A leucine on a loop of the target, a bacterial histidine phosphatase family protein, sits amid hydrophobic side chains of the starting nanobody. Nearby, the target offers a helix bearing an aspartate, and loops that mix nonpolar and acidic residues. All structures here are predicted, and the binding outcomes are computed from them rather than measured.

Target sequence: MKNIFCIRHGLAFHNIKAMEIGSDAYLMEECFDAPLVEKGIQQAKDLGNQWKGLNAIQIVFVSPLTRTLQTCQEIFQAHPGVKIIAHDQVKEYPQGLQICNKRREKLELEKQFPGIDFSGLDSESDEMWRDDRIEEIEELRERIEQFKTMLQELAETNIAIVSHSAYLNQFLYGTLGDESNPLKHCHPYQLEME

Starting binder: QVQLQESGGGLVQAGGSLRLSCAAAGRLDSDSRMGWFRQAPGKEREFVGTMKLSDGTPYYADSVKGRFIISRDNAKNTVYLQMNSLKPEDTAVYYCAALETGYNPFQLELYWGQGTQVTVSS

Computed backbone of the complex, before any changes:
Amino acid sequence: MKNIFCIRHGLAFHNIKAMEIGSDAYLMEECFDAPLVEKGIQQAKDLGNQWKGLNAIQIVFVSPLTRTLQTCQEIFQAHPGVKIIAHDQVKEYPQGLQICNKRREKLELEKQFPGIDFSGLDSESDEMWRDDRIEEIEELRERIEQFKTMLQELAETNIAIVSHSAYLNQFLYGTLGDESNPLKHCHPYQLEME
Amino acid sequence: QVQLQESGGGLVQAGGSLRLSCAAAGRLDSDSRMGWFRQAPGKEREFVGTMKLSDGTPYYADSVKGRFIISRDNAKNTVYLQMNSLKPEDTAVYYCAALETGYNPFQLELYWGQGTQVTVSS
């Protein structure tokens, strides 16, 4: 029995821009790998201070996008020594075209986030993100299934995943979600998995 | 299933102007966007600008703001890219794109034109 806690990153710059101009924000270079805004940082700090189950978490998987890495650092600051592993398979959907979903180079991320293990990233540059195509829904389903299979093989039973709205909605509920009722930022949604 | 055809590329001197056209054949919903991306040799394809078909609202990359203007012929599924004050750095293949939003804004359908070359000489 695995207890999996899924956490959407805190409020980020591309979220603010999309409220202003809609999904065109995701194409604009100013939203490349957008970081948390100050409110998003505070949301992550608040979760880390208020989450009674925090210290029971045995391992953390985090999307290697700046907003999720920042969220993870702020939440787990209060649980030092926990293993935090970056994993390309939990990056936002869709991969491709939308620049906000392209990660930085592995070496750059290692320098910026030294407490996070990036050794498992597939490549130095982001080869999952493509500039001329958009990830199909079946590709998302496949990478979710692969990731769930890996989780089932772990010895750890209390697992956190820090990721993104569309990815986590598909992971938890089998749908991409609805803009009128999005997943809350920095809220631990629980899934029990065999 | 949307087919896109660009036209209007060519050679122009720095500081000059050029107008690209993109005609769409097939049905596009009013929620769709048409726009432009460009790709310089050895570089990734980059966003230039889009226009929402329902209200004509345009959005531009910072590198082209104030110089490029997207417009639409209201009677046709045709968008234009007016490129002014051209720089050598604007040299690229320019691709027309159409982006349709499904029932969920995370589900995009993407259509590309074949591209038109723009060369800006110094």
């Amino acid at each position: 029995m695995k207890n999996i806690f899924c956490i959407r990153h805190g409020l980020a710059f591309h979220n603010i821009k999309a409220m202003e101009i809609g999904s065109d924000a995701y194409l604009m270079e100013e939203c490349f790998d957008a970081p948390l805004v100050e409110k998003g940082i505070q949301q992550a700090k608040d979760l880390g201070n208020q989450w009674k189950g925090l210290n029971a978490i045995q391992i953390v998987f985090v999307s290697p996008l700046t907003r999720t890495l920042q969220t993870c650092q702020e939440i787990f600051q209060a649980h030092p020594g926990v293993k935090i592993i970056a994993h390309d398979q939990v990056k936002e959907y869709p991969q491709g075209l939308q620049i906000c979903n392209k990660r930085r180079e592995k070496l750059e991320l290692e320098k910026q986030f030294p407490g996070i293990d990036f050794s498992g990233l597939d490549s130095e540059s982001d080869e999952m993100w493509r500039d001329d195509r958009i990830e199909e829904i079946e590709e998302l389903r496949e990478r979710i299934e692969q990731f769930k299979t890996m989780l089932q093989e772990l010895a750890e039973t209390n697992i956190a995943i820090v990721s993104h709205s569309a990815y986590l909605n598909q992971f938890l509920y089998g749908t991409l979600g609805d803009e009128s009722n999005p997943l809350k930022h920095c809220h631990p949604y629980q899934l029990e998995m065999e | 299933q949307v087919q896109l055809q660009e036209s209007g590329g060519g050679l122009v001197q720095a500081g000059g102007s050029l107008r690209l056209s993109c005609a769409a054949a097939g049905r596009l919903d009013s929620d769709s966007r048409m726009g432009w991306f460009r790709q310089a040799p050895g570089k990734e394809r980059e966003f230039v600008g889009t226009m929402k078909l329902s209200d004509g609202t345009p959005y531009y990359a910072d590198s082209v703001k104030g110089r490029f203007i997207i417009s639409r012929d209201n009677a046709k599924n045709t968008v234009y890219l007016q490129m002014n004050s051209l720089k050598p750095e604007d040299t690229a293949v320019y691709y027309c794109a159409a982006l349709e939003t499904g029932y969920n804004p995370f589900q995009l359908e993407l259509y590309w034109g074949q591209g038109t070359q723009v060369t800006v000489s110094s």

Numbering runs sequentially along each chain, without an antibody scheme. The leucine is target L97, and binder F37, L99, L110 and W112 surround it. Binder R33, T50 and Y59 meet the aspartate, target D24. Each mutant is made from the best binder so far, called the working design, and compared with it.

## Mutant 1

L99I moves the branch point of a CDR3 side chain that rests against target L97. In the model, this appears to enhance binding. I99 keeps that contact, and binder F106 gains one with target D178, perhaps because branching nearer the backbone shifts the loop. L99I enters the working design.

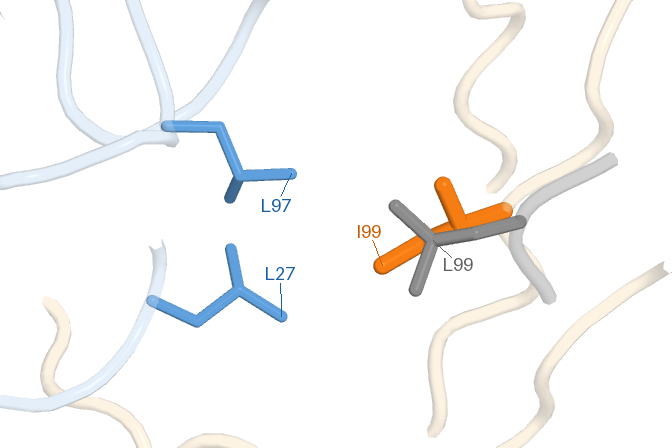
L99I beside target L27 and L97, with the old side chain gray, the new one orange and target residues blue. Each close-up shows one of several predicted models, with close polar atoms joined by dashes; the text goes by what most predictions agree on, which may be fewer bonds.

## Mutant 2

I99P, F106I and Q107L alter CDR3, where I99 touches target L97, F106 lies along target L176 to E179, and Q107 meets target I137. Predicted binding falls far below that of the working design. No reliable pose emerges. Proline may distort the base of the loop, but its effect cannot be separated from the others.

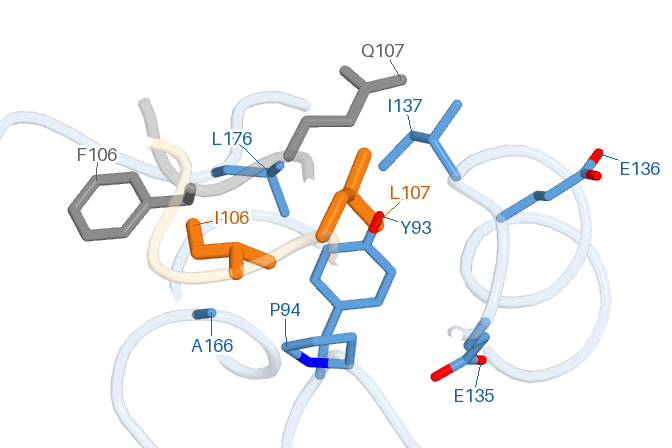
F106I and Q107L laid onto the earlier pose, near target Y93, I137 and L176.

## Mutant 3

Y59R replaces a CDR2 tyrosine that contacts target D24 and hydrogen-bonds to the backbone of target I21. With it, N104L changes a residue grazing target L176, and F106H changes the ring along that same loop. The prediction marks this as probably a much worse binder. Its placement is uncertain, possibly because aromatic packing is disturbed in separate parts of the site.

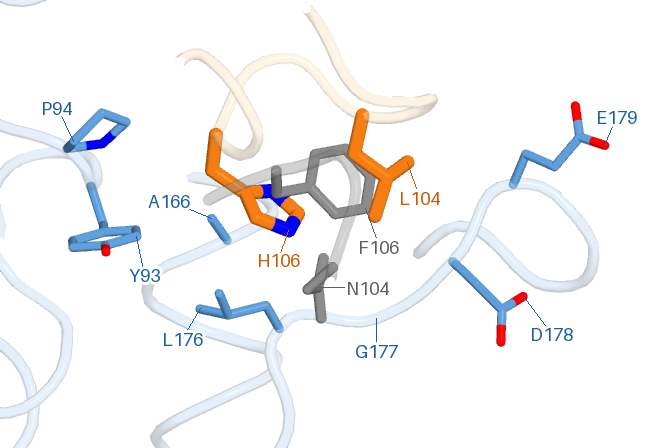
F106H and N104L near target A166 and the L176 to E179 loop.

## Mutant 4

P105D, F106H and L108N make CDR3 more polar. P105 has no stable partner, F106 covers the target's L176 loop, and L108 leans on target I134. The expectation is that binding weakens greatly. N108 still meets I134, but D105 and H106 only brush the loop, which suggests a loss of nonpolar packing.

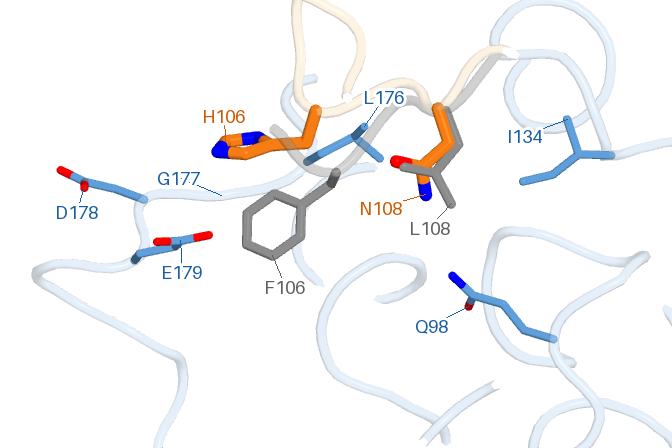
F106H and L108N with target Q98, I134, L176 and E179.

## Mutant 5

R33K changes the CDR1 residue that forms a salt bridge with target D24 and a hydrogen bond with target S23. P105A replaces the unengaged proline, and L110I reshapes a leucine touching target L97, R133 and I134. As modeled, the combination appears to impair binding.

K33 preserves the arginine's interactions, and A105 reaches target E179. However, I110 loses target R133, while binder I99 and F106 lose target L97 and D178, respectively. Disturbed CDR3 packing is a plausible cause.

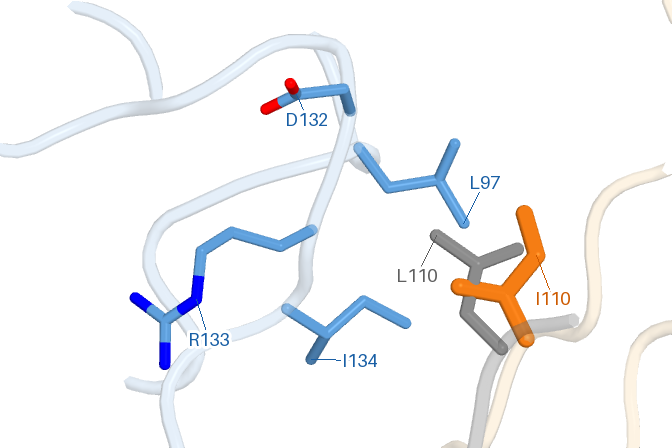
L110I among target L97, D132, R133 and I134.

## Mutant 6

N104T and F106N change residues beside target L176, and Q107D puts an acid in place of the glutamine against target I137. Computed binding drops steeply. N106 contacts target Y93 and A166, hydrogen-bonding to the Y93 backbone, and binder P105 reaches target E179, but T104 and D107 only skim the surface. The lost I137 contact, or added negative charge near acidic target loops, may outweigh the new bond.

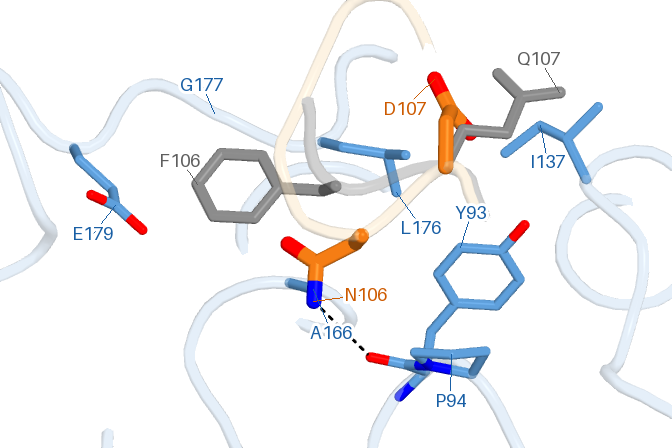
F106N and Q107D with target Y93, I137, A166 and L176.

## Mutant 7

Y59D removes the ring against target I21 and D24, P105R replaces a residue without a steady partner, and L110P removes the leucine against target L97, R133 and I134. By prediction, this is probably a far poorer binder, and it has no dependable pose. An aspartate could repel D24, and proline could disrupt both backbone and packing near L97.

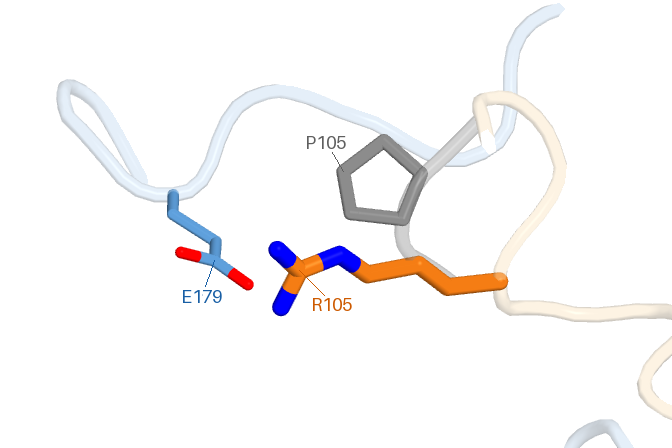
P105R laid onto the earlier pose, beside target E179.

## Mutant 8

I99V and L110K change side chains touching target L97, while N104D changes one at the edge of target L176. Binding is expected to be much weaker. The model cannot place this mutant with confidence. One likely difficulty is the cost of burying a charged lysine in a hydrophobic cluster.

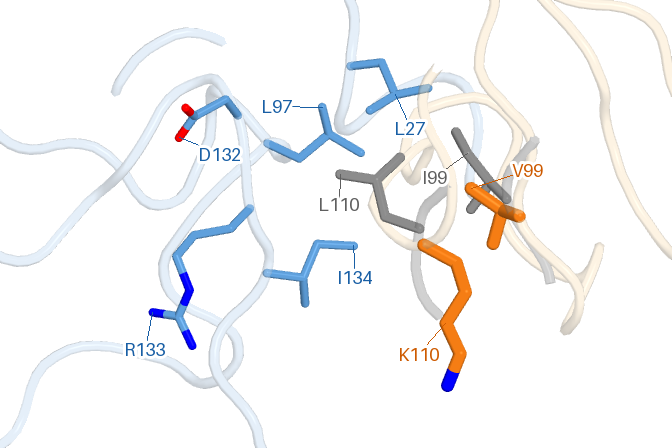
L110K and I99V laid onto the earlier pose, near target L27, L97, R133 and I134.

## Mutant 9

D29S in CDR1 and S54R in CDR2 alter residues with no lasting target contact, and F106N removes the ring from the target's L176 loop. Modeled binding appears about the same, so the mutations are not kept. N106 touches only target L176, binder R33 loses its packing against target D24, and binder Q107 leaves target I137. The contacts do not explain this tolerance, but the ring seems dispensable in some settings.

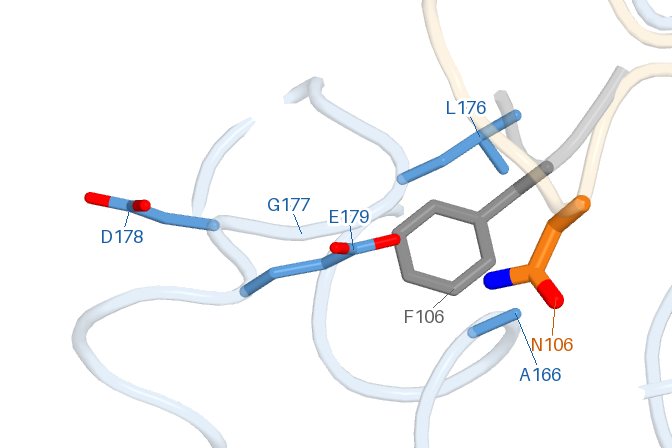
F106N beside target A166 and the L176 to E179 loop.

## Mutant 10

L108F enlarges the side chain resting on target I134. Predicted binding goes sharply down. F108 only grazes target Q98 and I134, and binder I99 and F106 lose target L97 and D178, respectively. The ring probably fits poorly and displaces the rest of CDR3: a larger hydrophobic residue need not pack better.

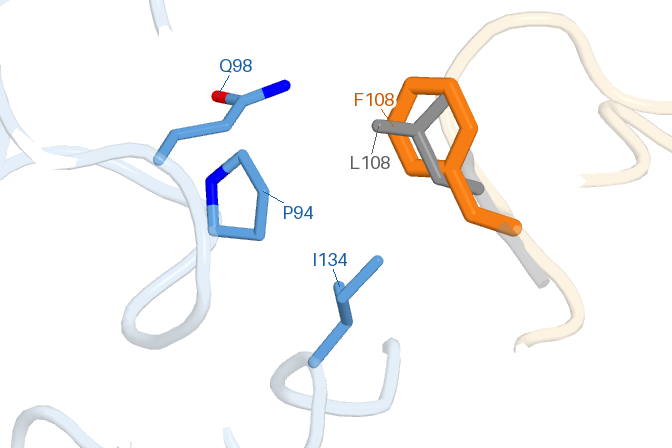
L108F with target P94, Q98 and I134.

## Mutant 11

N104Y and F106H alter the residues facing target L176, and L110I alters the leucine against target L97, R133 and I134. The computed result is probably a much worse binder. With no trustworthy pose, the cause stays open, although F106H and L110I have each appeared in earlier unfavorable combinations.

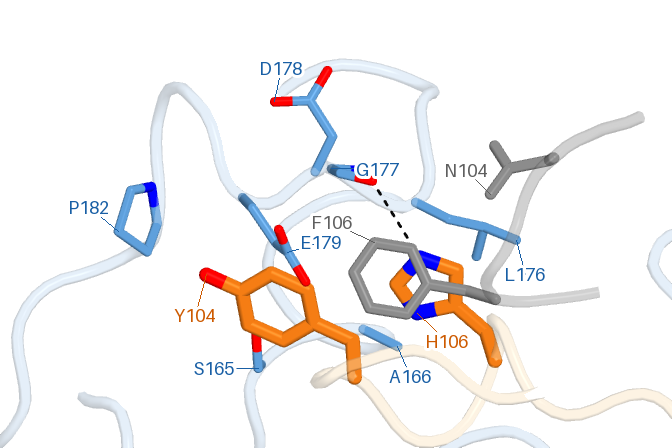
F106H and N104Y near target A166, L176, E179 and P182.

## Mutant 12

F106W and L108Y enlarge the residues on target L176 and I134, respectively, while L110G strips away a side chain touching target L97. The expected effect is a large loss of binding. The complex has no well-defined arrangement. Crowding at binder position 108 and a cavity at 110 could both contribute.

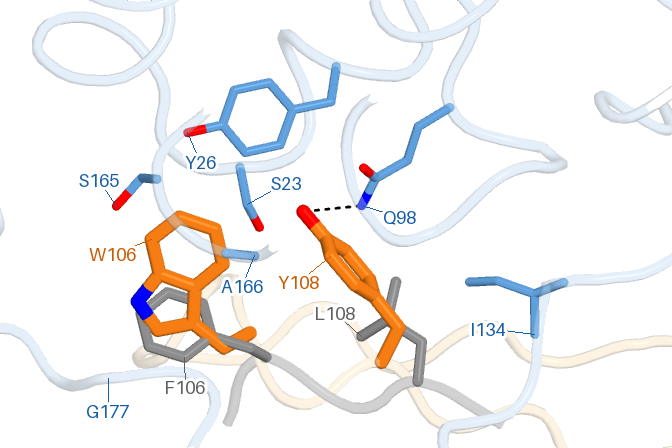
F106W and L108Y with target residues including Q98, I134 and A166.

## Mutant 13

T101E, Y103R and P105S change CDR3 residues that make no steady contact with the target. In the model, they appear to enhance binding, and all are carried forward.

S105 hydrogen-bonds to target E179, E101 lightly touches target S23, and R103 stays free. Binder F106 shifts from target G177 and D178 toward A166, and binder Q107 moves from target I137 to L176. The serine hydroxyl and a less constrained backbone may help the loop settle, though no mutation is tested alone.

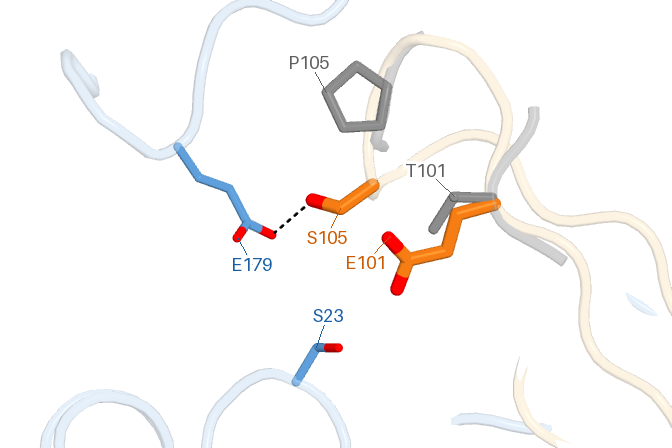
P105S and T101E with target S23 and E179.

## Mutant 14

R33H replaces the arginine that bonds to target S23 and pairs with the charge of target D24. Computed binding falls far below that of the new working design. H33 hydrogen-bonds to D24, but the salt bridge and the S23 bond vanish, and binder T50 trades its D24 hydrogen bond for simple contact. Short and mostly neutral, histidine probably cannot sustain this network.

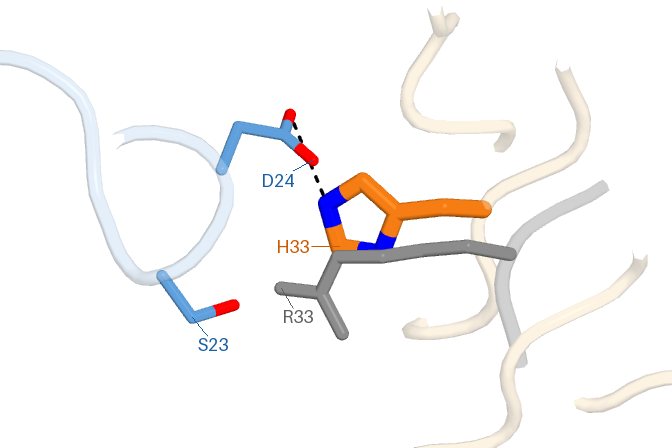
R33H facing target S23 and D24.

## Mutant 15

R33I puts a nonpolar side chain in place of the same partner of target S23 and D24. The prediction indicates a probably worse binder. I33 touches D24 but offers neither the salt bridge nor the S23 bond, again pointing to a need for charge and reach. The loss may be smaller than with histidine because binder T50 keeps its hydrogen bond.

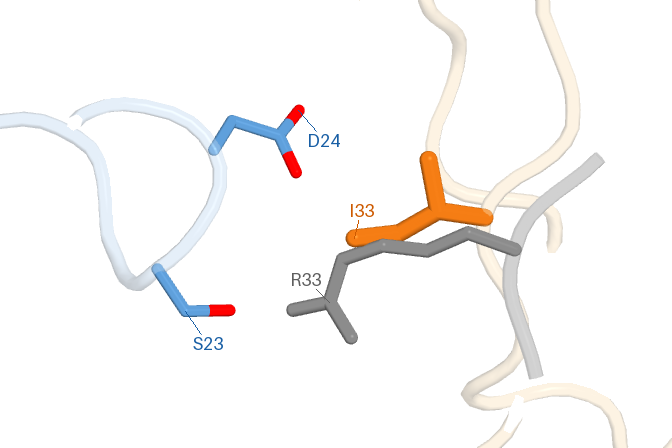
R33I facing target S23 and D24.

## Mutant 16

D31N changes a CDR1 residue with no stable partner, N104T one grazing target L176 and G177, and F106N the ring against target A166, L176 and E179. The expectation is that binding strengthens, and all three join the working design.

N31 remains free, T104 rests on target E179, and N106 lies against target Y93 and hydrogen-bonds to its backbone, which may anchor the loop. Mutant 6 shares N104T and F106N yet fares badly, so the difference presumably lies in its Q107D, or in the presence here of D31N and the mutations of mutant 13.

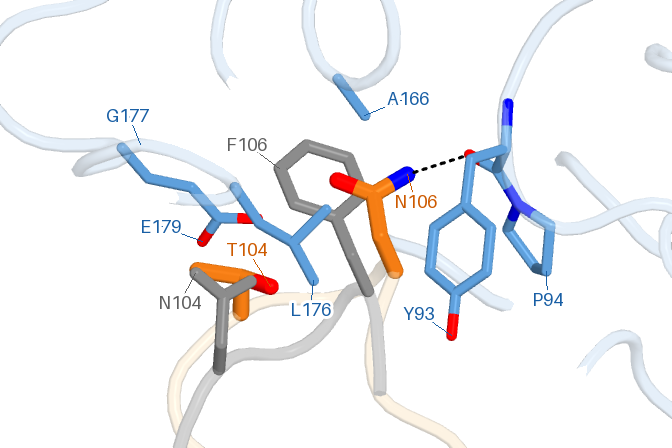
F106N and N104T with target Y93, A166, L176 and E179.

## Mutant 17

R33Q and T50K change the residues forming a salt bridge and a hydrogen bond with target D24, while L108E replaces the leucine against target Q98 and I134. As modeled, they appear to impair binding severely. No credible pose remains, plausibly because the D24 network and a nonpolar contact are disrupted together.

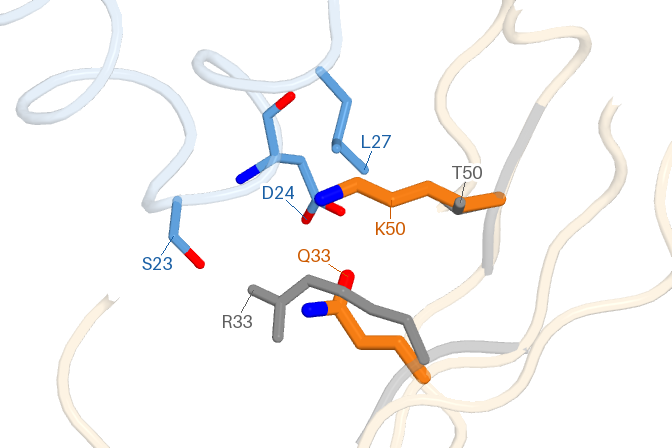
T50K and R33Q laid onto the earlier pose, near target S23, D24 and L27.

## Mutant 18

S54G removes a CDR2 side chain that has no persistent target contact. Predicted binding stays about level, and the mutation is not kept. G54 also lacks a partner, consistent with a position that contributes little to the interface.

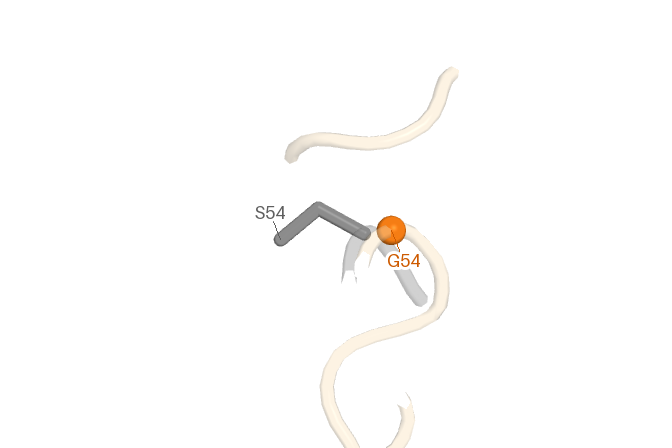
S54G, with no target residue close enough to be drawn.

## What the predictions favor

The best design overall is mutant 16, which carries D31N, L99I, T101E, Y103R, N104T, P105S and F106N. It is predicted to bind far better than the starting nanobody, with a confidently modeled interface.

Final binder: QVQLQESGGGLVQAGGSLRLSCAAAGRLDSNSRMGWFRQAPGKEREFVGTMKLSDGTPYYADSVKGRFIISRDNAKNTVYLQMNSLKPEDTAVYYCAAIEEGRTSNQLELYWGQGTQVTVSS

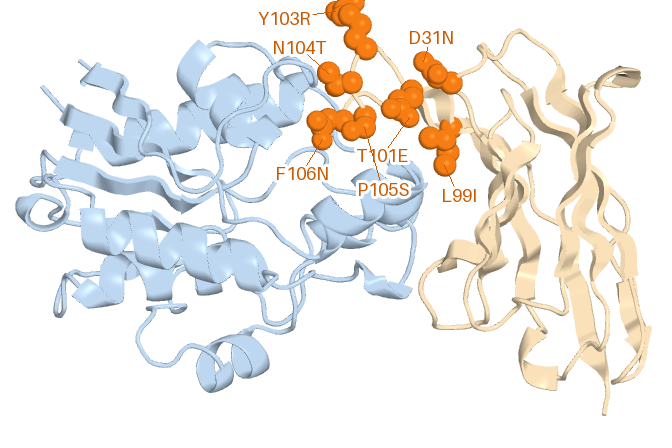
The final complex, with the target pale blue, the binder pale orange and side chains that differ from the start as orange spheres.

The predictions favor a closely fitted hydrophobic group around target L97 and I134, with binder I99, L108 and L110 beside framework F37 and W112. At target D24 they favor the long, positive binder R33, supported by the T50 hydroxyl and the Y59 ring. Framework F47 meets target L27 and M28, E44 pairs with target K102, and R45 holds target D131, although no mutant tests the framework.

Toward target Y93 and E179, the predictions favor small, neutral polar residues, namely binder T104, S105 and N106, whose benefit is seen only in combination and depends on the surrounding sequence. The clearest things to avoid in the binder are loss of the positive charge at 33 and an aromatic ring at 108. Combined mutations also argue, less directly, against replacing Y59 or L110, making 108 polar, or introducing P99, H106 or D107.